Nanobody design against an ATP synthase delta/epsilon domain protein

The target is the ATP synthase F1 complex delta/epsilon subunit N-terminal domain-containing protein from the Parcubacteria group.

Target sequence: MLCKILSPKGIEFEGEAKSFNVKTRVGEITILDHHHPLMTILERGSGIIETASGEHREIPIQSGFLEVSPANKLTVLVQ

Starting nanobody, numbered sequentially along the chain: QVQLVESGGGVVQPGRSLRLSCAASGFVDSIYIMGWYRQAPGKQRELVARIYVTTGYLNYADSVKGRFTISRDNSKNTMYLQMNSLKPEDTAVYYCAAEVPTPRGIAEPYWGQGTQVTVSS

The predicted pose of the binder on its target:
């Protein structure tokens, strides 16, 4: 899935991701490729991006918002 | 269809060590992430440690870094948590979790029953 993570400072990550693990108001979730459309509020914690090459990136999150589009795009807004 | 059984909990004095085990059975080849979580009385369940099965990437809660070590024996489908320098605040029920991909594009968690760890004099 194409993933873009934005903060007030700019782009924190942009690229192909295999998975994204994050804490939401309804619990911890791991989003994979071809997730149904989804919009949710993020809780404080860490977001873990697994890239297509198998690298892992940890993004600290105070608050945020996540959207999975019908086009298999993951957009994350973090603070 | 993954079943998880924790073992190795007990009562120990501060500063001692315990090793927890989590045996996985069923469709274990589909496990994407395994982890340890804990819940103390009156608190929310919190992450302790996580391992990404394919890549081996490890993720620890700050409160346990340097004291706890997660590991996995692929030949036995068993995950371990080595807990050193135990403190009274580590007292909790410890749960094993395994996340399995679904057709919906999410990894769904399976949980063990939990094992009690009590650190007290």
């Amino acid at each position: 899935m194409l993933c873009k993570i934005l903060s007030p400072k700019g782009i924190e990550f942009e690229g192909e991701a295999k998975s994204f693990n994050v804490k939401t108001r309804v619990g911890e979730i791991t989003i994979l490729d071809h997730h149904h459309p989804l919009m949710t509020i993020l809780e404080r914690g860490s977001g873990i991006i697994e890239t297509a090459s198998g690298e892992h990136r940890e993004i600290p999150i105070q608050s945020g918002f996540l959207e999975v589009s019908p086009a298999n795009k993951l957009t994350v807004l973090v603070q | 269809q993954v079943q998880l059984v924790e073992s190795g909990g007990g009562v120990v004095q501060p500063g001692r060590s315990l090793r927890l085990s989590c045996a996985a059975s069923g469709f274990v080849d589909s496990i994407y992430i395994m982890g340890w979580y804990r819940q103390a009385p009156g608190k929310q369940r919190e992450l302790v440690a996580r391992i990404y099965v394919t890549t081996g990437y490890l993720n620890y809660a700050d409160s346990v870094k340097g004291r706890f070590t997660i590991s996995r024996d692929n030949s036995k489908n068993t995950m371990y948590l080595q807990m050193n320098s135990l403190k009274p605040e580590d007292t909790a029920v410890y749960y094993c979790a395994a996340e399995v991909p679904t057709p919906r594009g999410i990894a769904e968690p399976y949980w063990g029953q939990g094992t009690q760890v009590t650190v007290s004099s």

Every structure and every effect on binding described here comes from a computational prediction, and none has been measured.

Step 1. Changing the binder by Y32D+Y52F sharply decreases predicted affinity. In the starting design, the first baseline, Y32 of CDR1 rests against target S19 and L32 and hydrogen bonds to target E50, while Y52 of CDR2 lies against target I48 and H56. The variant cannot be placed reliably on the target, and this step alone does not separate the two changes.

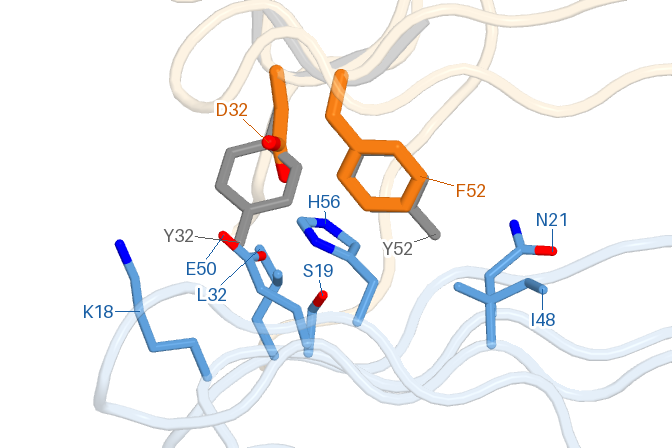
Y32D+Y52F laid onto the baseline pose, with old side chains gray, new ones orange, and target residues including S19, L32, I48, E50 and H56 blue. Here and below, any dashes link polar atoms that lie close in one sampled model; the text goes by what most predictions agree on, which may be fewer bonds.

Step 2. With G105M in CDR3, predicted affinity decreases. Methionine keeps the glycine's backbone hydrogen bond to target L32 and adds packing against L32, H34 and H35 of that target loop. These contacts do not explain the loss; perhaps a side chain strains a backbone shape that suits glycine.

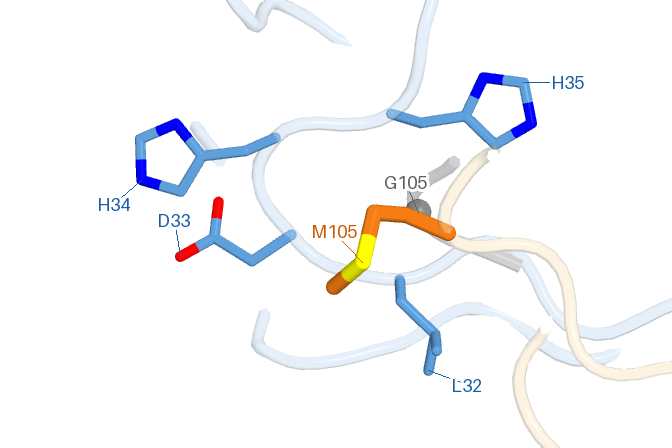
G105M beside target L32, D33, H34 and H35.

Step 3. Y32D alone brings a large decrease in predicted affinity. Again no dependable binding arrangement emerges, so this change could by itself account for step 1. Aspartate removes the ring that covers target S19 and L32, and would probably put a negative charge near target E50.

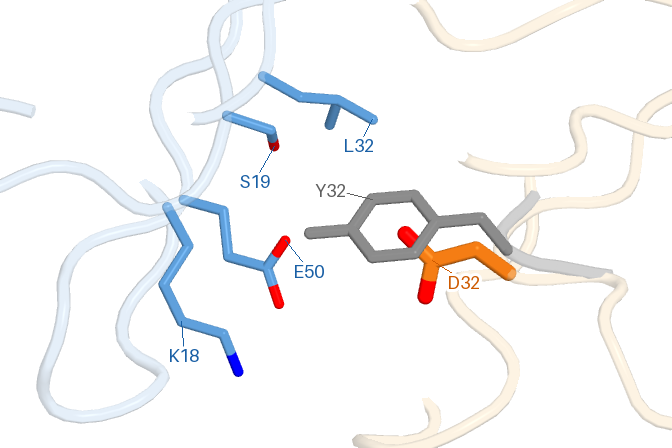
Y32D with target K18, S19, L32 and E50.

Step 4. Y32F decreases predicted affinity, though less than aspartate does. The ring still meets target L32 and now reaches T30, and binder T55 gains contact with target G54. However, the packing against target S19 and the hydrogen bond to E50 are gone. Both the ring and the hydroxyl of tyrosine appear to contribute.

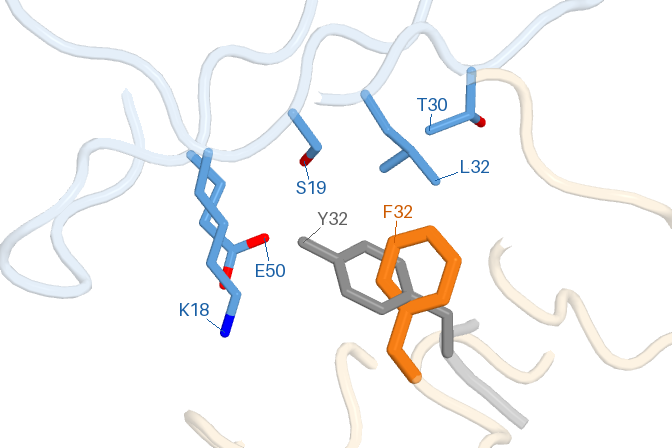
Y32F among target S19, T30, L32 and E50.

Step 5. For Y57I+N59F in CDR2, predicted affinity decreases steeply. In the baseline, Y57 leans on target H56, while N59 only grazes target I48 and E58. The variant's position is too uncertain to assign new contacts. Losing the ring beside the histidine is a plausible cause, but so is the added bulk at binder position 59.

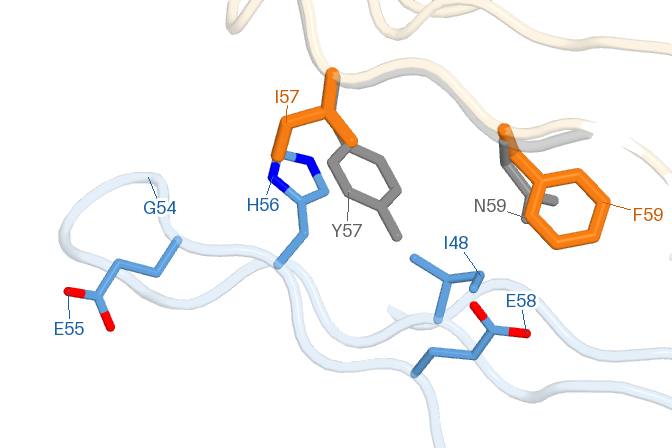
Y57I+N59F overlaid on the baseline pose, near target I48, H56 and E58.

Step 6. G105E greatly decreases predicted affinity. The backbone hydrogen bond to target L32 disappears, and the glutamate merely brushes target H35 and H36. Since both a nonpolar and an acidic replacement do worse, the small size or flexibility of glycine may be what matters.

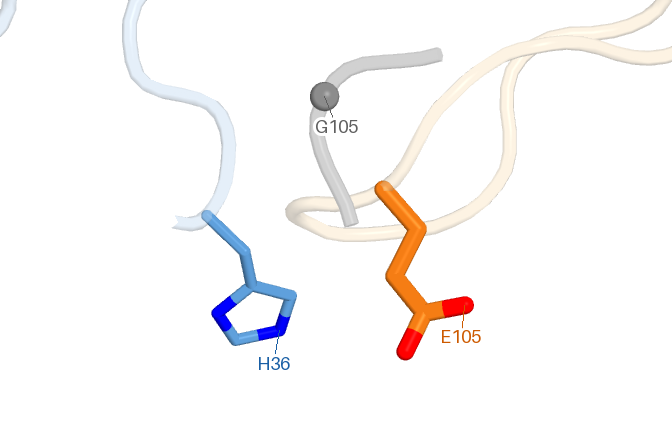
G105E near target H36, with the old binder laid onto the new pose.

Step 7. R104G in CDR3 leaves predicted affinity essentially unchanged. Arginine and glycine alike make only marginal contact with target H34, H35 and H36, suggesting that the long, charged side chain adds little. The starting design remains the baseline.

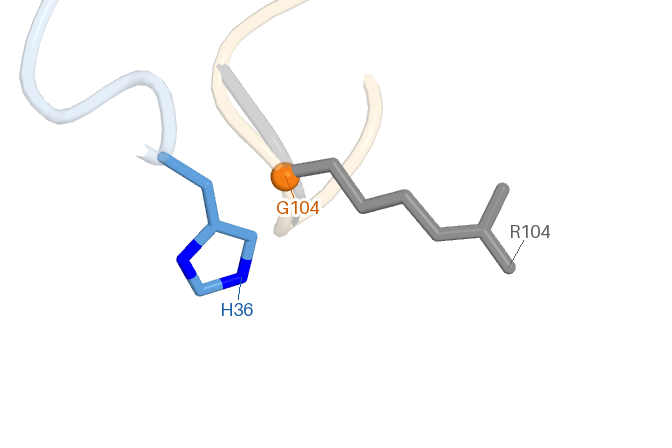
R104G next to target H36.

Step 8. With E99Q+I106M in CDR3, predicted affinity increases, and the variant becomes the baseline. Binder E99 hydrogen bonds to target T30 but sits close to the like charge of target E28. Glutamine has a similar shape and a neutral amide that can donate hydrogen bonds, and it bonds to both. M106 keeps the isoleucine's contact with target I29 and adds H35. Relief of charge repulsion is a likely contributor, although neither change is tested alone.

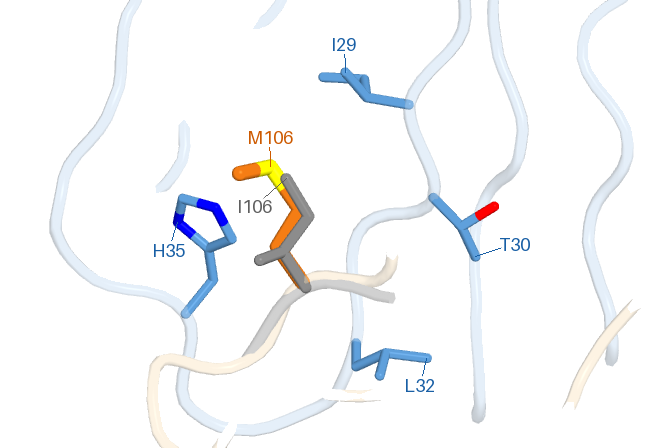
I106M with target I29, T30, L32 and H35.

Step 9. R50K+Y52K+Y57H+N59D in CDR2 causes a large decrease in predicted affinity. In the current baseline, R50 forms a salt bridge with target E28, both tyrosines cover target I48 and H56, and N59 touches I48 and hydrogen bonds to target E58. The variant has no trustworthy placement. It may suffer from replacing broad rings with more polar groups and from bringing aspartate toward target E58.

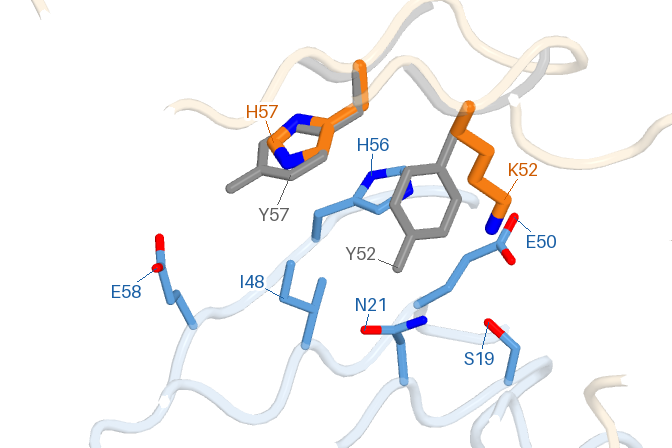
Y52K and Y57H superimposed on the baseline pose, with target I48, E50, H56 and E58.

Step 10. S30N+T54R+R104G+P109V increases predicted affinity, and all four changes enter the baseline. Binder position 30 in CDR1 has no lasting target contact before or after, and position 109 in CDR3 only skims target E28. G104 keeps the backbone hydrogen bond to target H36 that R104 now makes, but loses its packing there. R54 in CDR2 approaches the like charge of target K18, where threonine made no steady contact. None of this explains the gain. The effect may be indirect, since binder Y32 adds a hydrogen bond to target S19 and contact with T30.

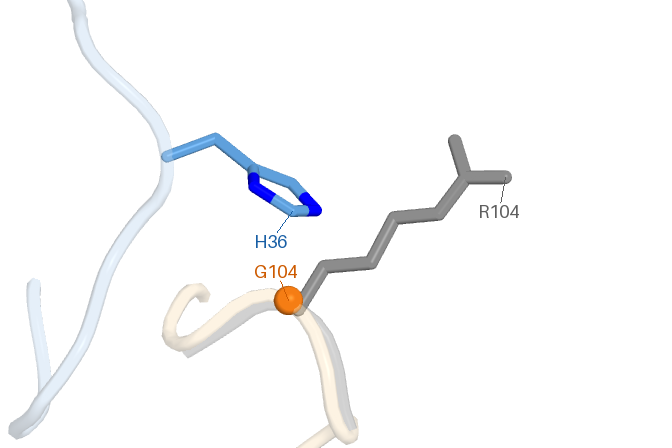
R104G alongside target H36.

Step 11. After T55L+Y57G in CDR2, predicted affinity decreases sharply. Baseline T55 both touches and hydrogen bonds to target H56, and Y57 lies across target I48 and H56. Leucine lacks the threonine hydroxyl and glycine removes the ring entirely, which probably undermines this patch, though the variant's pose is too uncertain to confirm it.

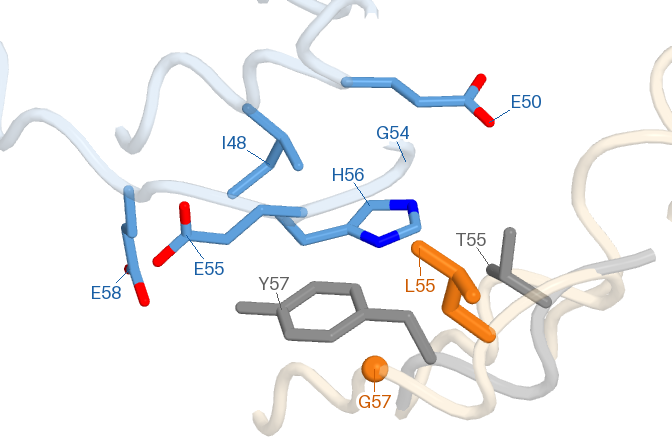
T55L+Y57G with target I48, G54, H56 and E58.

Step 12. N59T+P103R leaves predicted affinity about level, so the baseline stands. In CDR2, the shorter threonine retains contact with target I48 but loses the hydrogen bond to E58. In CDR3, arginine just reaches target H34, where proline had no stable contact. Either that hydrogen bond is dispensable or the changes offset each other.

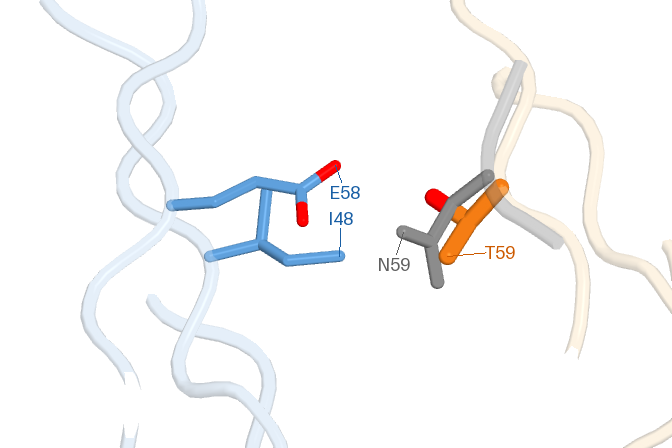
N59T beside target I48 and E58.

Step 13. Y32T+Y52I strongly decreases predicted affinity. Baseline Y32 hydrogen bonds to target S19 and E50 and sits against S19, T30 and L32, while Y52 covers target I48 and H56. No reliable complex is predicted for the variant. Short, branched side chains probably cannot span these mostly strand surfaces as tyrosine does.

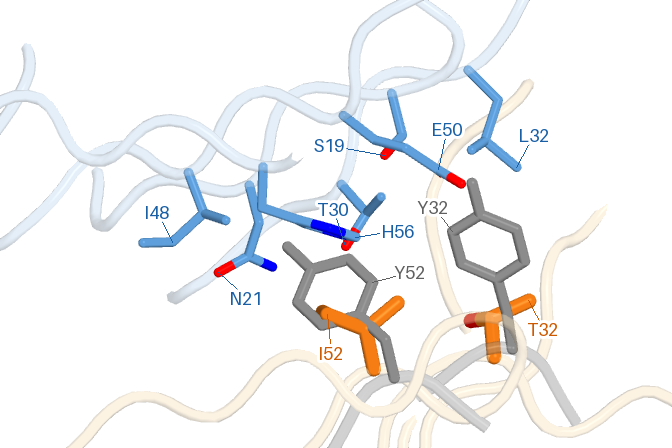
Y32T+Y52I among target S19, T30, L32, I48, E50 and H56.

Step 14. With R54E+Q99S, predicted affinity shows a large decrease. E54 removes the like-charge pairing with target K18 but finds no steady partner. Serine, presumably too short, loses the glutamine's hydrogen bonds to target E28 and T30. Binder Y32 also gives up its bond to target S19 and its contact with T30, so the cost cannot be assigned to position 99 alone.

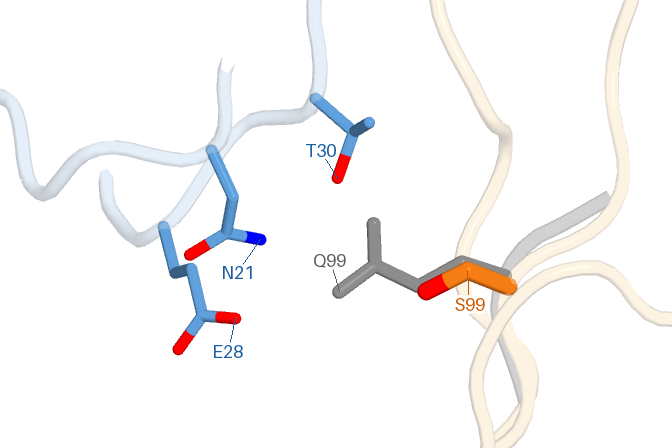
Q99S with target N21, E28 and T30.

Step 15. N30S+R54S+Q99E+M106I decreases predicted affinity by a wide margin. Binder position 30 still has no steady contact, S54 grazes target E50, and I106 meets target I29 and H35 as methionine does. E99 keeps the bond to target T30 but again sets a negative charge by E28. That repulsion is a likely factor, although binder Y32 also loses the same contacts as in step 14, and N59 loses its bond to target E58.

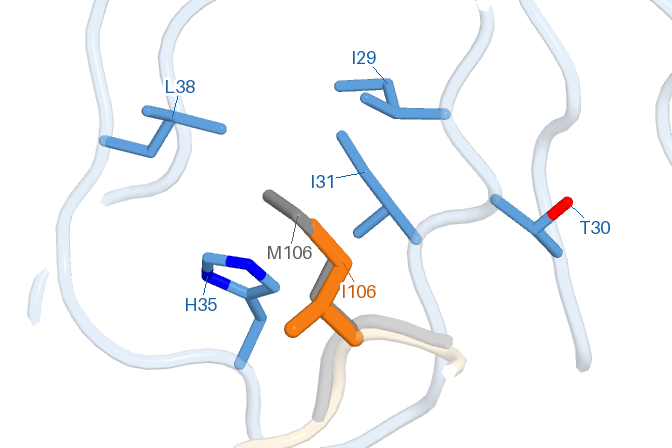
M106I near target I29, T30, I31 and H35.

Step 16. T102V in CDR3 increases predicted affinity and joins the baseline. Neither residue makes lasting contact with the target. Elsewhere, binder Y32 loses contact with target T30, M106 leaves target I29, and A107 loses its backbone hydrogen bond to target T30. The contacts do not account for the gain; swapping a hydroxyl for a methyl may affect how the loop folds.

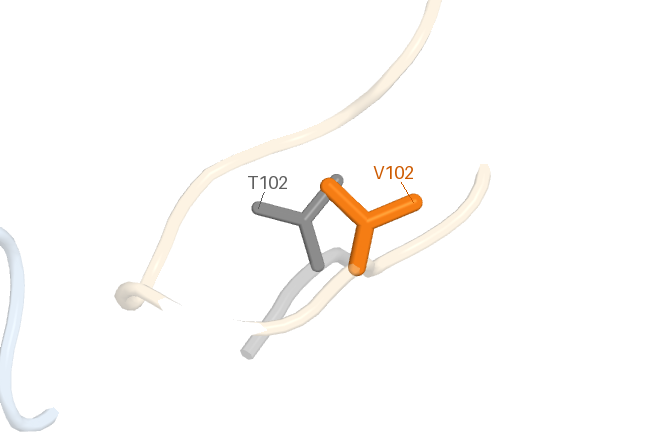
T102V, with no target residue near enough to be drawn.

The best design carries S30N+T54R+E99Q+T102V+R104G+I106M+P109V, from steps 8, 10 and 16. Its predicted affinity is far above that of the start, and its interface is modelled with confidence.

Final sequence: QVQLVESGGGVVQPGRSLRLSCAASGFVDNIYIMGWYRQAPGKQRELVARIYVRTGYLNYADSVKGRFTISRDNSKNTMYLQMNSLKPEDTAVYYCAAQVPVPGGMAEVYWGQGTQVTVSS

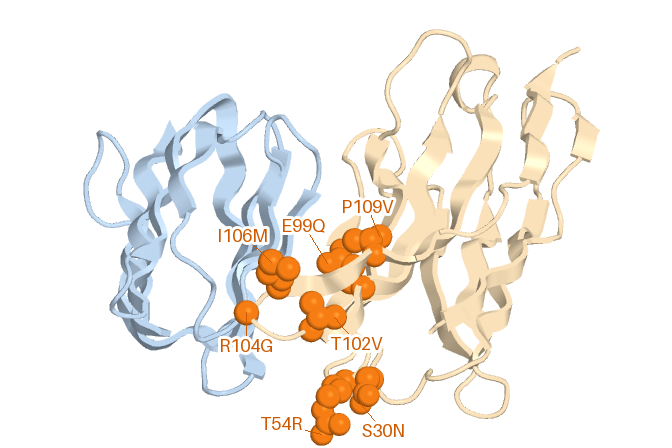
The whole final complex, with the target pale blue, the binder pale orange, and side chains that differ from the start as orange spheres.

The predictions favor aromatic side chains across this target's strands. Binder position 32 does best as tyrosine, with its ring against target S19 and L32 and a hydrogen bond to E50. Binder Y52 and Y57 cover target I48 and H56, supported by T55 and N59, although these positions are changed only in combinations.

Around target E28, the predictions favor hydrogen bond donors and a complementary charge. Binder framework Y37 bonds to it, R50 forms a salt bridge with it while bonding to target N21, and a neutral Q99 is long enough to reach both target E28 and T30. Along the target loop from L32 to H36, binder G104 and G105 make backbone hydrogen bonds, while the nonpolar P101 and M106 rest against target L32 and H35 respectively. Valine is preferred to threonine at binder position 102, for reasons the contacts leave open.

The predictions argue against acidic residues at binder positions 32 and probably 99, long side chains at 105, and removing the CDR2 tyrosine rings. They also caution against adding contacts for their own sake, since extra packing on the target loop does not ensure higher predicted affinity.